# Designing a minibinder against an anti-anti-sigma factor: reading an interface one mutation at a time

The target is an anti-anti-sigma factor from Gammaproteobacteria, possibly a single domain of a longer protein. Proteins of this family help control transcription by binding anti-sigma factors.

Target sequence: MQPGKILVSHDDDVYLIKLVGDVRVTLCTSLNNYIEAIFQTGNVAEVVIDMLDTIAVDSTTLGLLAKLAIYSHDHFGIKPTVFCNDESLYQVLAVMGLDEIFNIIQESSSSAADYQELPDISPDVEVEEVRDRVLEAHRLLSVLNERNQQEFIDLIRSLEQTR

The binder is a small protein of two helices joined by a loop, with a short tail leading into helix 1.

Starting binder: MPKTPEELAELALLNAYSYPGSKNPEARKRQAEDYLESLSREYGVSEETLEELKKIVEEEIFGQ

Predicted starting complex, target first:
């Protein structure tokens, strides 16, 4: 299976994050670092998540995107946009409650942008950091609705008990 | 610092636990093993160590 990619770009106050292929937990620390860098800019007018080339996305990635959406609403007063035209992928987003925190648009073209690729897990990234991001992501998904809470409660308890 | 076998196994398990749409332990095992094979190519892990990591992952997923 080819690894997925996360491509990022910004122009002024507009931030683009493009998910390509099968986006997995291996990208979670670099994605989180980018998201937290957005939080530090002080002024963000638009956040766009392009999923038009996404084959699959794992729940850790979705939880970190939820983190971005919640923060963007609370601190910038904006609702991020998701471009997603695949019906099964859309259903994953909707079931997890992301349609309430993102403006999901099903019929759009990708933006032209000068993207930079986020790195995969580096040799220096500690496993504890990856575990913390997985736990954080699932805790965030669990507060979005009761279905997510029931879906992820056993995983969350397991991750909390490993230390 | 290089990762221990236990840390590599934990990364594989975290990858499997995030896999959407299935809590099926056989699917999780397959996901974790695919990840370990990718790691072994990147870090140069011997075939002997890879097989030991797969056993650790299997025992964790199936509750042993």
């Amino acid at each position: 299976m080819q690894p997925g990619k996360i491509l990022v770009s910004h122009d002024d106050d507009v931030y683009l994050i493009k998910l390509v292929g099968d986006v997995r937990v291996t990208l979670c620390t670099s994605l989180n670092n980018y998201i937290e860098a957005i939080f530090q800019t002080g002024n963000v007018a638009e956040v766009v998540i392009d999923m038009l080339d996404t084959i699959a996305v794992d729940s850790t990635t979705l939880g970190l995107l939820a983190k971005l959406a919640i923060y963007s609403h609370d601190h910038f007063g904006i609702k991020p946009t998701v471009f997603c035209n695949d019906e099964s992928l859309y259903q994953v987003l909707a079931v997890m409650g992301l349609d309430e925190i993102f403006n999901i648009i099903q019929e759009s073209s990708s933006s032209a942008a000068d993207y930079q690729e986020l790195p995969d897990i580096s040799p220096d990234v500690e496993v504890e950091e990856v575990r913390d991001r997985v736990l954080e992501a699932h805790r965030l998904l669990s507060v979005l609705n009761e279905r997510n809470q029931q879906e992820f409660i056993d995983l969350i308890r397991s991750l909390e008990q490993t230390r | 610092m290089p990762k221990t076998p236990e840390e590599l196994a934990e990364l594989a398990l975290l990858n499997a636990y995030s896999y959407p749409g299935s809590k099926n332990p056989e699917a999780r095992k397959r996901q974790a093993e695919d990840y370990l094979e990718s790691l072994s190519r990147e870090y140069g892990v011997s075939e002997e160590t890879l097989e030991e990591l797969k056993k650790i992952v299997e025992e964790e997923i199936f509750g042993q």

Structures and outcomes here are all computed: the verdicts rest on predicted interfaces, not measured affinities. Whether any of these designs binds in reality is unknown.

## The site and the first lead

The target site is mixed. One helix offers greasy V127, V130 and V134, with the positive charge of R131 among them. The loop before it, I121 to V125, exposes backbone that can hydrogen-bond. Elsewhere lie R24, V25 and T26, the polar stretch D58 to T60, and a hydrophobic patch that includes V57, L62, V92 and M96.

In the starting design, binder helix 1 lies along the valines, with L11 and L14 against them and E10 paired with R131. The binder's S18 and P20 sit near D58, its K3 reaches the 121–125 loop, and its helix 2 passes R24 and T26. This is the first current lead, and each design below is compared with the lead of its moment.

## The end of helix 1 and the loop after it

The first design carries P20→F, in the loop between the helices. Bottom line on P20→F: predicted binding is about the same, so the lead stays. The proline touches only D58. The phenylalanine reaches V57, D58, S59, L62, V92 and M96, a much larger and greasier contact. The contacts don't explain why so much extra burial brings no predicted gain.

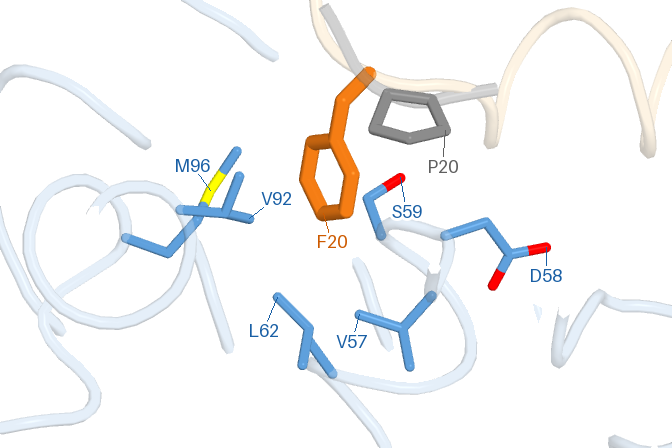
P20→F in the binder, with the old side chain in gray, the new one in orange and target residues V57, D58, S59, L62, V92 and M96 in blue. In every panel, a dashed line is a polar contact in that particular model; the description keeps to bonds found in a majority of the models.

The next design pairs E10→H, in helix 1, with Y19→W, in the loop. The model says the pair weakens the interface with the target, and the lead is kept. E10 rests against V127 and forms a salt bridge with R131, while Y19 lies against R24. Neither replacement settles into a reliable position, so the new contacts can't be read. Histidine lacks glutamate's negative charge, which probably costs something beside R131, but the two mutations can't be separated.

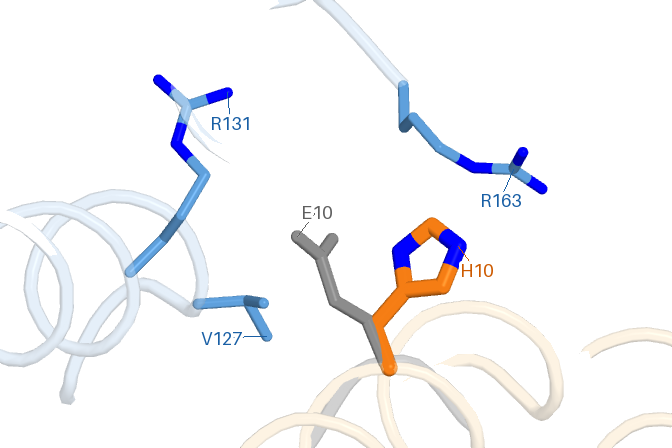
E10→H, shown with target residues V127, R131 and R163.

S18→L changes the last turn of helix 1. It leaves the binder's predicted hold on the target far looser than the current lead's, and it is dropped. S18 touches D58, hydrogen-bonds to T60, and meets S59 through its own backbone. The leucine has no dependable modelled placement. A likely reason is polarity: leucine's side chain cannot hydrogen-bond, and this corner of the target is polar.

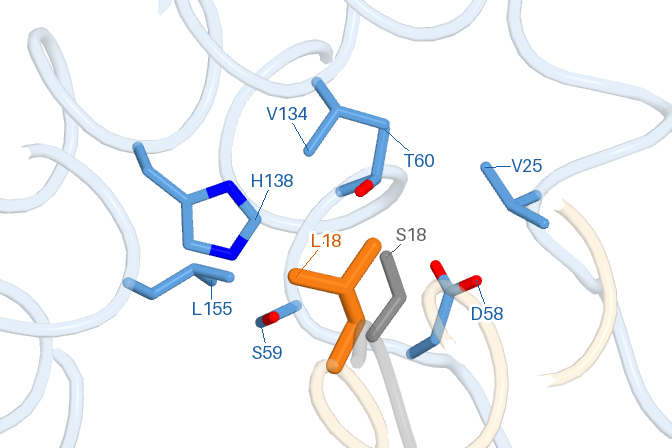
S18→L, shown with target residues V25, D58, S59, T60, V134, H138 and L155.

## Helix 2 and helix 1 around R24

Y35→M swaps an aromatic residue in helix 2 for a flexible, greasy one. The mutation is expected to raise affinity for the target, and this design becomes the current lead. Y35 sits against T26, whereas M35 touches both T26 and R24. The gain comes despite losses nearby, as Y19 no longer touches R24 and Q31 gives up its hydrogen bond to it. Methionine's slim, flexible chain may simply suit this spot better than a rigid ring.

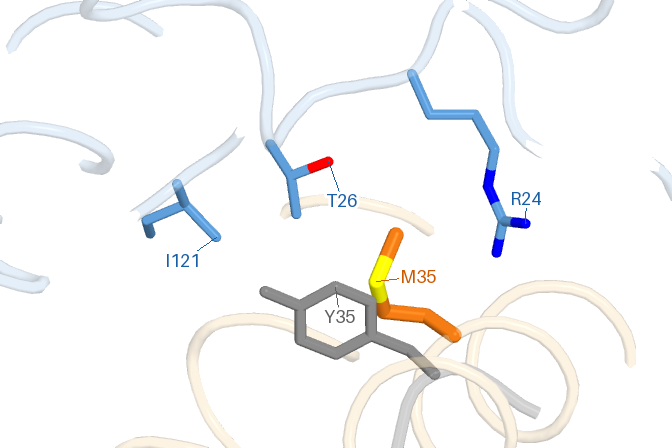
Y35→M, shown with target residues R24, T26 and I121.

The next design combines Y17→F, in helix 1, with M35→Y, which restores the original tyrosine. Bottom line on the pair: poorer predicted binding, and M35 stays in the lead. F17 keeps Y17's contact with L155, while Y35 loses the contact with R24 and keeps only T26. The return of Y35 could account for the drop, given the previous result, but Y17→F was not tested alone.

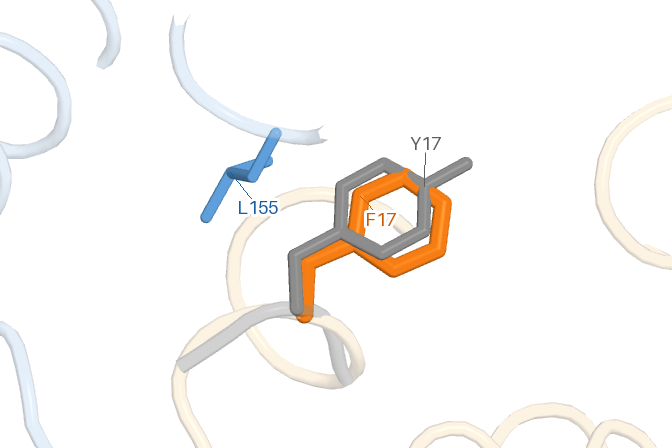
Y17→F, shown with target residue L155.

N15→Y acts on the face of helix 1 near R24 and V25. The model says it weakens the interface with the target, so N15 remains. On paper the tyrosine does more: N15 touches only V25, while Y15 touches V25 and R24 and hydrogen-bonds to R24. The contacts don't explain the loss, though the extra bulk may carry a cost they don't show.

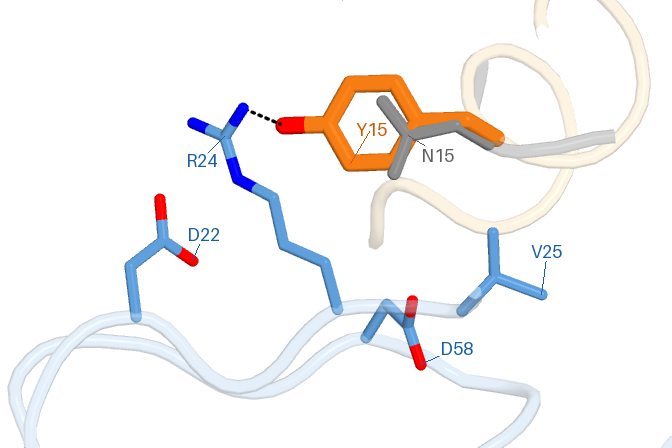
N15→Y, shown with target residues D22, R24, V25 and D58.

E7→M sits near the start of helix 1. It leaves the binder's predicted hold looser than the current lead's, and E7 is kept. Both side chains rest on V127, and methionine even removes a negative charge lying close to the target's E126. Other contacts shift, however: K3 comes away from V127 and M35 from R24, while Y19 regains R24. Those two losses may outweigh the relief in charge.

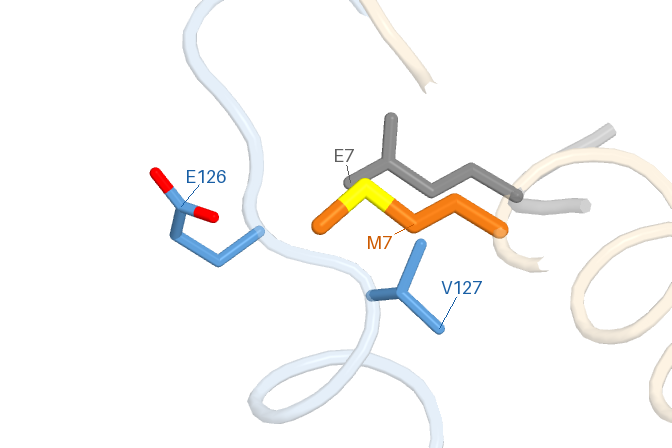
E7→M, shown with target residues E126 and V127.

## Charge at position 15

The next design brings N15→R together with M35→Y. The pair is expected to lower affinity for the target by a large margin, and the lead is unchanged. R15 forms salt bridges with D22 and D58, but it also presses a positive charge against the target's R24, a plausible source of trouble. Y35 again loses R24, and L11 loses I121. Since M35→Y also appeared in an earlier weaker design, the drop can't be pinned on R15 alone.

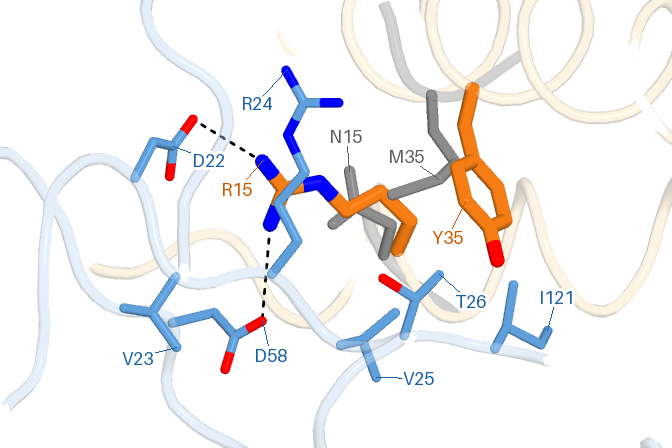
N15→R and M35→Y, shown with target residues D22, V23, R24, V25, T26, D58 and I121.

N15→D puts a negative charge at the same place. Bottom line on N15→D: far better predicted binding, and a new current lead. D15 keeps the contact with V25 and adds a salt bridge with R24, and Q31's backbone now hydrogen-bonds to R24 as well. The new charge lies rather close to the target's D58, but the attraction to R24 seems to matter more. Aspartate is also about the size of asparagine, so the gain probably comes from charge rather than bulk.

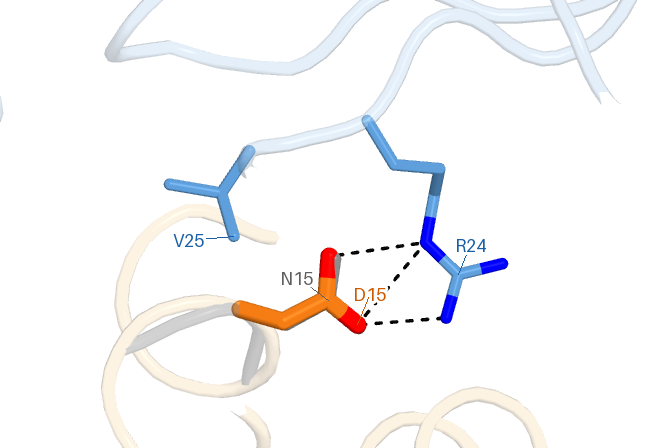
N15→D, shown with target residues R24 and V25.

## The helix 1 core and the 121–125 loop

L14→M, in the middle of helix 1, comes together with Y43→R, near the end of helix 2. The model says the pair weakens the interface with the target, and neither is carried forward. M14 keeps all of L14's contacts, with V130, R131 and V134. Y43 only grazes I121, S122 and P123, and R43 finds no lasting partner. K3 also loses a hydrogen bond to the backbone of S122, while M1 gains P123. Which mutation is to blame stays open.

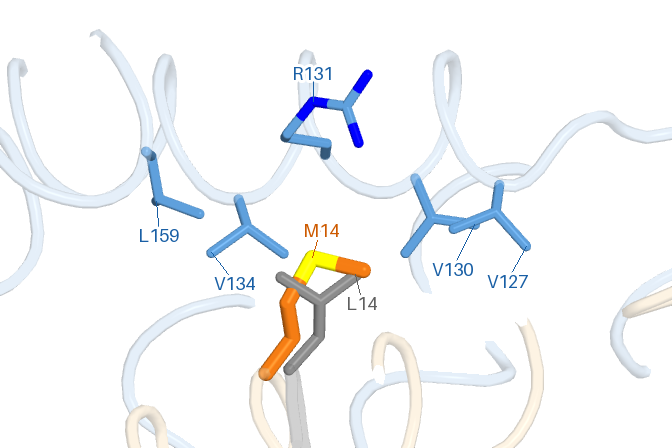
L14→M, shown with target residues V127, V130, R131, V134 and L159.

K3→Y, in the tail, is joined by a second try at P20→F. Together they leave the binder's predicted hold tighter than the current lead's, and both are carried forward. K3 hydrogen-bonds to the backbone of S122, P123 and V125 and rests on V127. Y3 keeps the bonds to S122 and V125, stays on V127, and spreads over I121, S122 and P123. F20 trades a lone contact with V92 for the wide patch from V57 to M96. A tyrosine can both hydrogen-bond and cover greasy surface, which may suit this loop. P20→F alone made no real difference in the starting design, but that was a different background, so the credit stays shared.

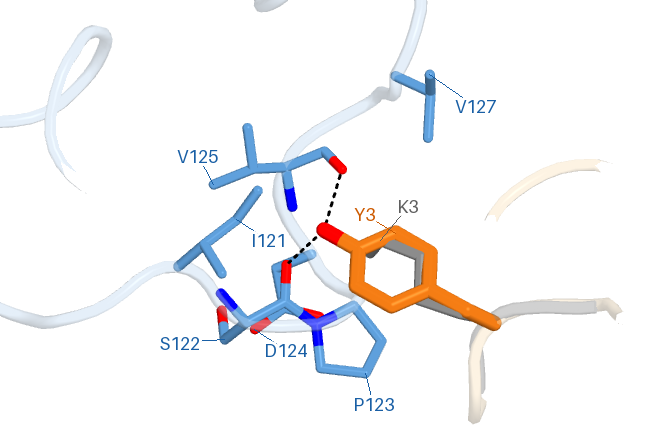
K3→Y, shown with target residues I121, S122, P123, D124, V125 and V127.

M1→S shortens the side chain at the very start of the tail. It is expected to leave affinity for the target about where it was, and the lead keeps M1. M1 merely brushes P123, and S1 touches nothing steadily. P2 moves onto P123, while Y3 loses I121 and S122. A residue with so little contact probably has little to lose.

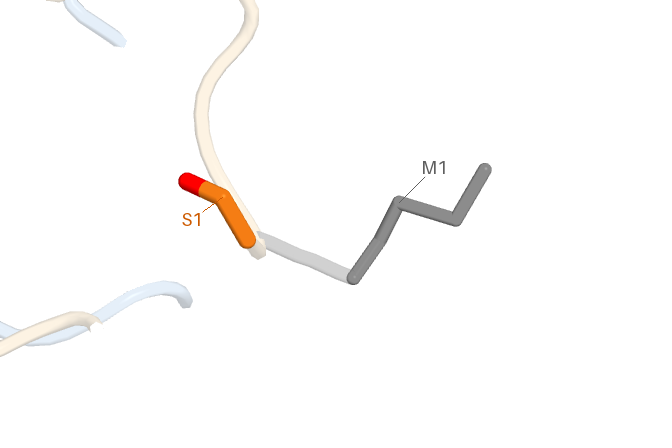
M1→S, with the old binder laid onto the new pose and no target residue close enough to be drawn.

## Position 15 again, and the far side of helix 2

D15→Q appears alongside E42→K, in helix 2. Bottom line on the pair: poorer predicted binding, and the lead holds. Q15 touches R24 and V25 and hydrogen-bonds to V25's backbone, but it has no charge to pair with R24. K42 gains a salt bridge with the target's D120, where E42 had no steady contact. That new bridge does not make up the difference.

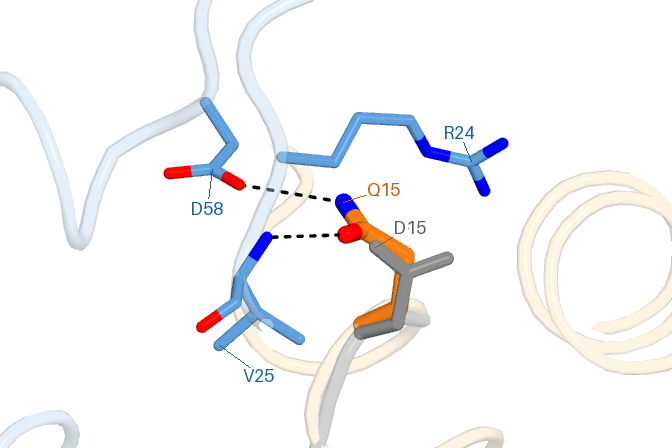
D15→Q in the design that also carries E42→K, shown with target residues R24, V25 and D58.

D15→Q on its own isolates the first of those mutations. The model says it, too, weakens the interface with the target, so D15 stays. Q15 makes the same contacts as before. Around it, Q31's backbone bond and D34's salt bridge with R24 both disappear, and a hydrogen bond from S38 to R24 replaces them only in part. Losing the negative charge beside R24 is the likeliest reason.

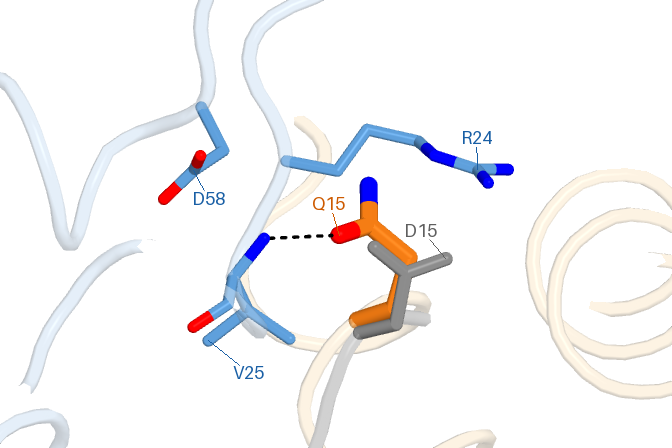
D15→Q as a single mutation, shown with target residues R24, V25 and D58.

Y43→L leaves the predicted hold of the binder much as it was, and the lead keeps its tyrosine. Y43 hydrogen-bonds to the backbone of I121 and rests on P123, while L43 only skims P123. Losing that much contact at no clear predicted cost suggests that this edge contributes little.

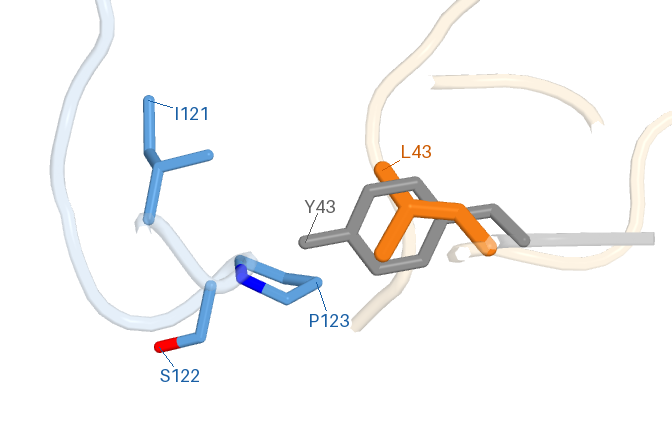
Y43→L, shown with target residues I121, S122 and P123.

M35→D places an acid opposite R24 from helix 2. It is expected to lower affinity for the target by a large margin, and M35 stays. D35 does form a salt bridge with R24, but contact with T26 goes, as do D34's salt bridge and Q31's backbone bond to R24. The new charge seems to replace existing contacts rather than add to them.

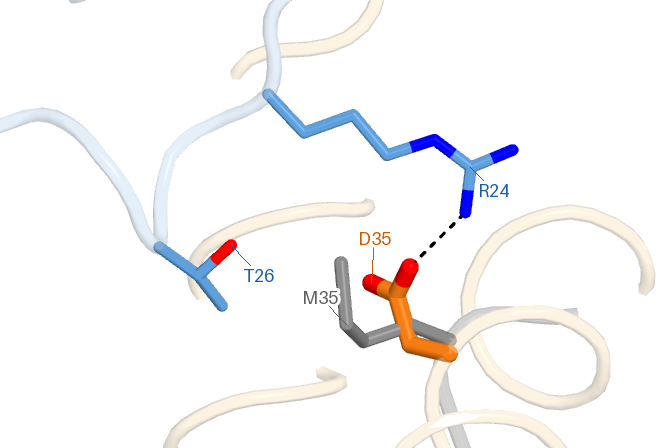
M35→D, shown with target residues R24 and T26.

## The final design

The best design overall is therefore the one carrying K3→Y, N15→D, P20→F and Y35→M, predicted to be far better than the starting binder.

Final binder: MPYTPEELAELALLDAYSYFGSKNPEARKRQAEDMLESLSREYGVSEETLEELKKIVEEEIFGQ

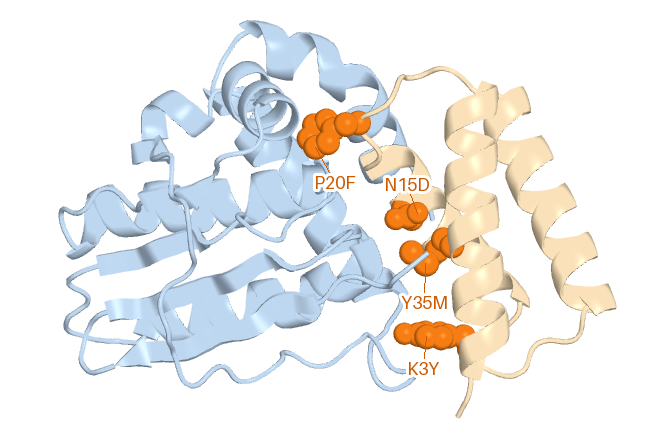
The whole final complex, with the target in pale blue, the binder in pale orange and the side chains that differ from the start as orange spheres.

## What this target wants from a binder

The predictions favor a negative charge at position 15, facing R24. Aspartate does better there than asparagine or glutamine, and tyrosine also falls short of asparagine. Arginine did badly too, though only in company with another mutation. More acid around R24 is not automatically better: position 35 favors methionine, which touches R24 and T26, over tyrosine or aspartate.

At position 18, keep a small polar residue for the D58–T60 stretch, and avoid a greasy one such as leucine. Along the valine helix, keep L11 and L14 as the greasy core, with E10 paired to R131, though neither L14 nor E10 was varied alone and L11 was not varied at all. E7 is favored over methionine, even with E126 nearby.

Tyrosine at position 3, for the 121–125 loop, and phenylalanine at position 20, for the patch from V57 to M96, are favored as a pair, and their separate shares are unsettled. Positions 1 and 43 look tolerant of the single changes tried. The broader lesson is that a new contact is not a gain in itself: judge it by what it displaces, and by whether its charge and polarity suit its neighbors.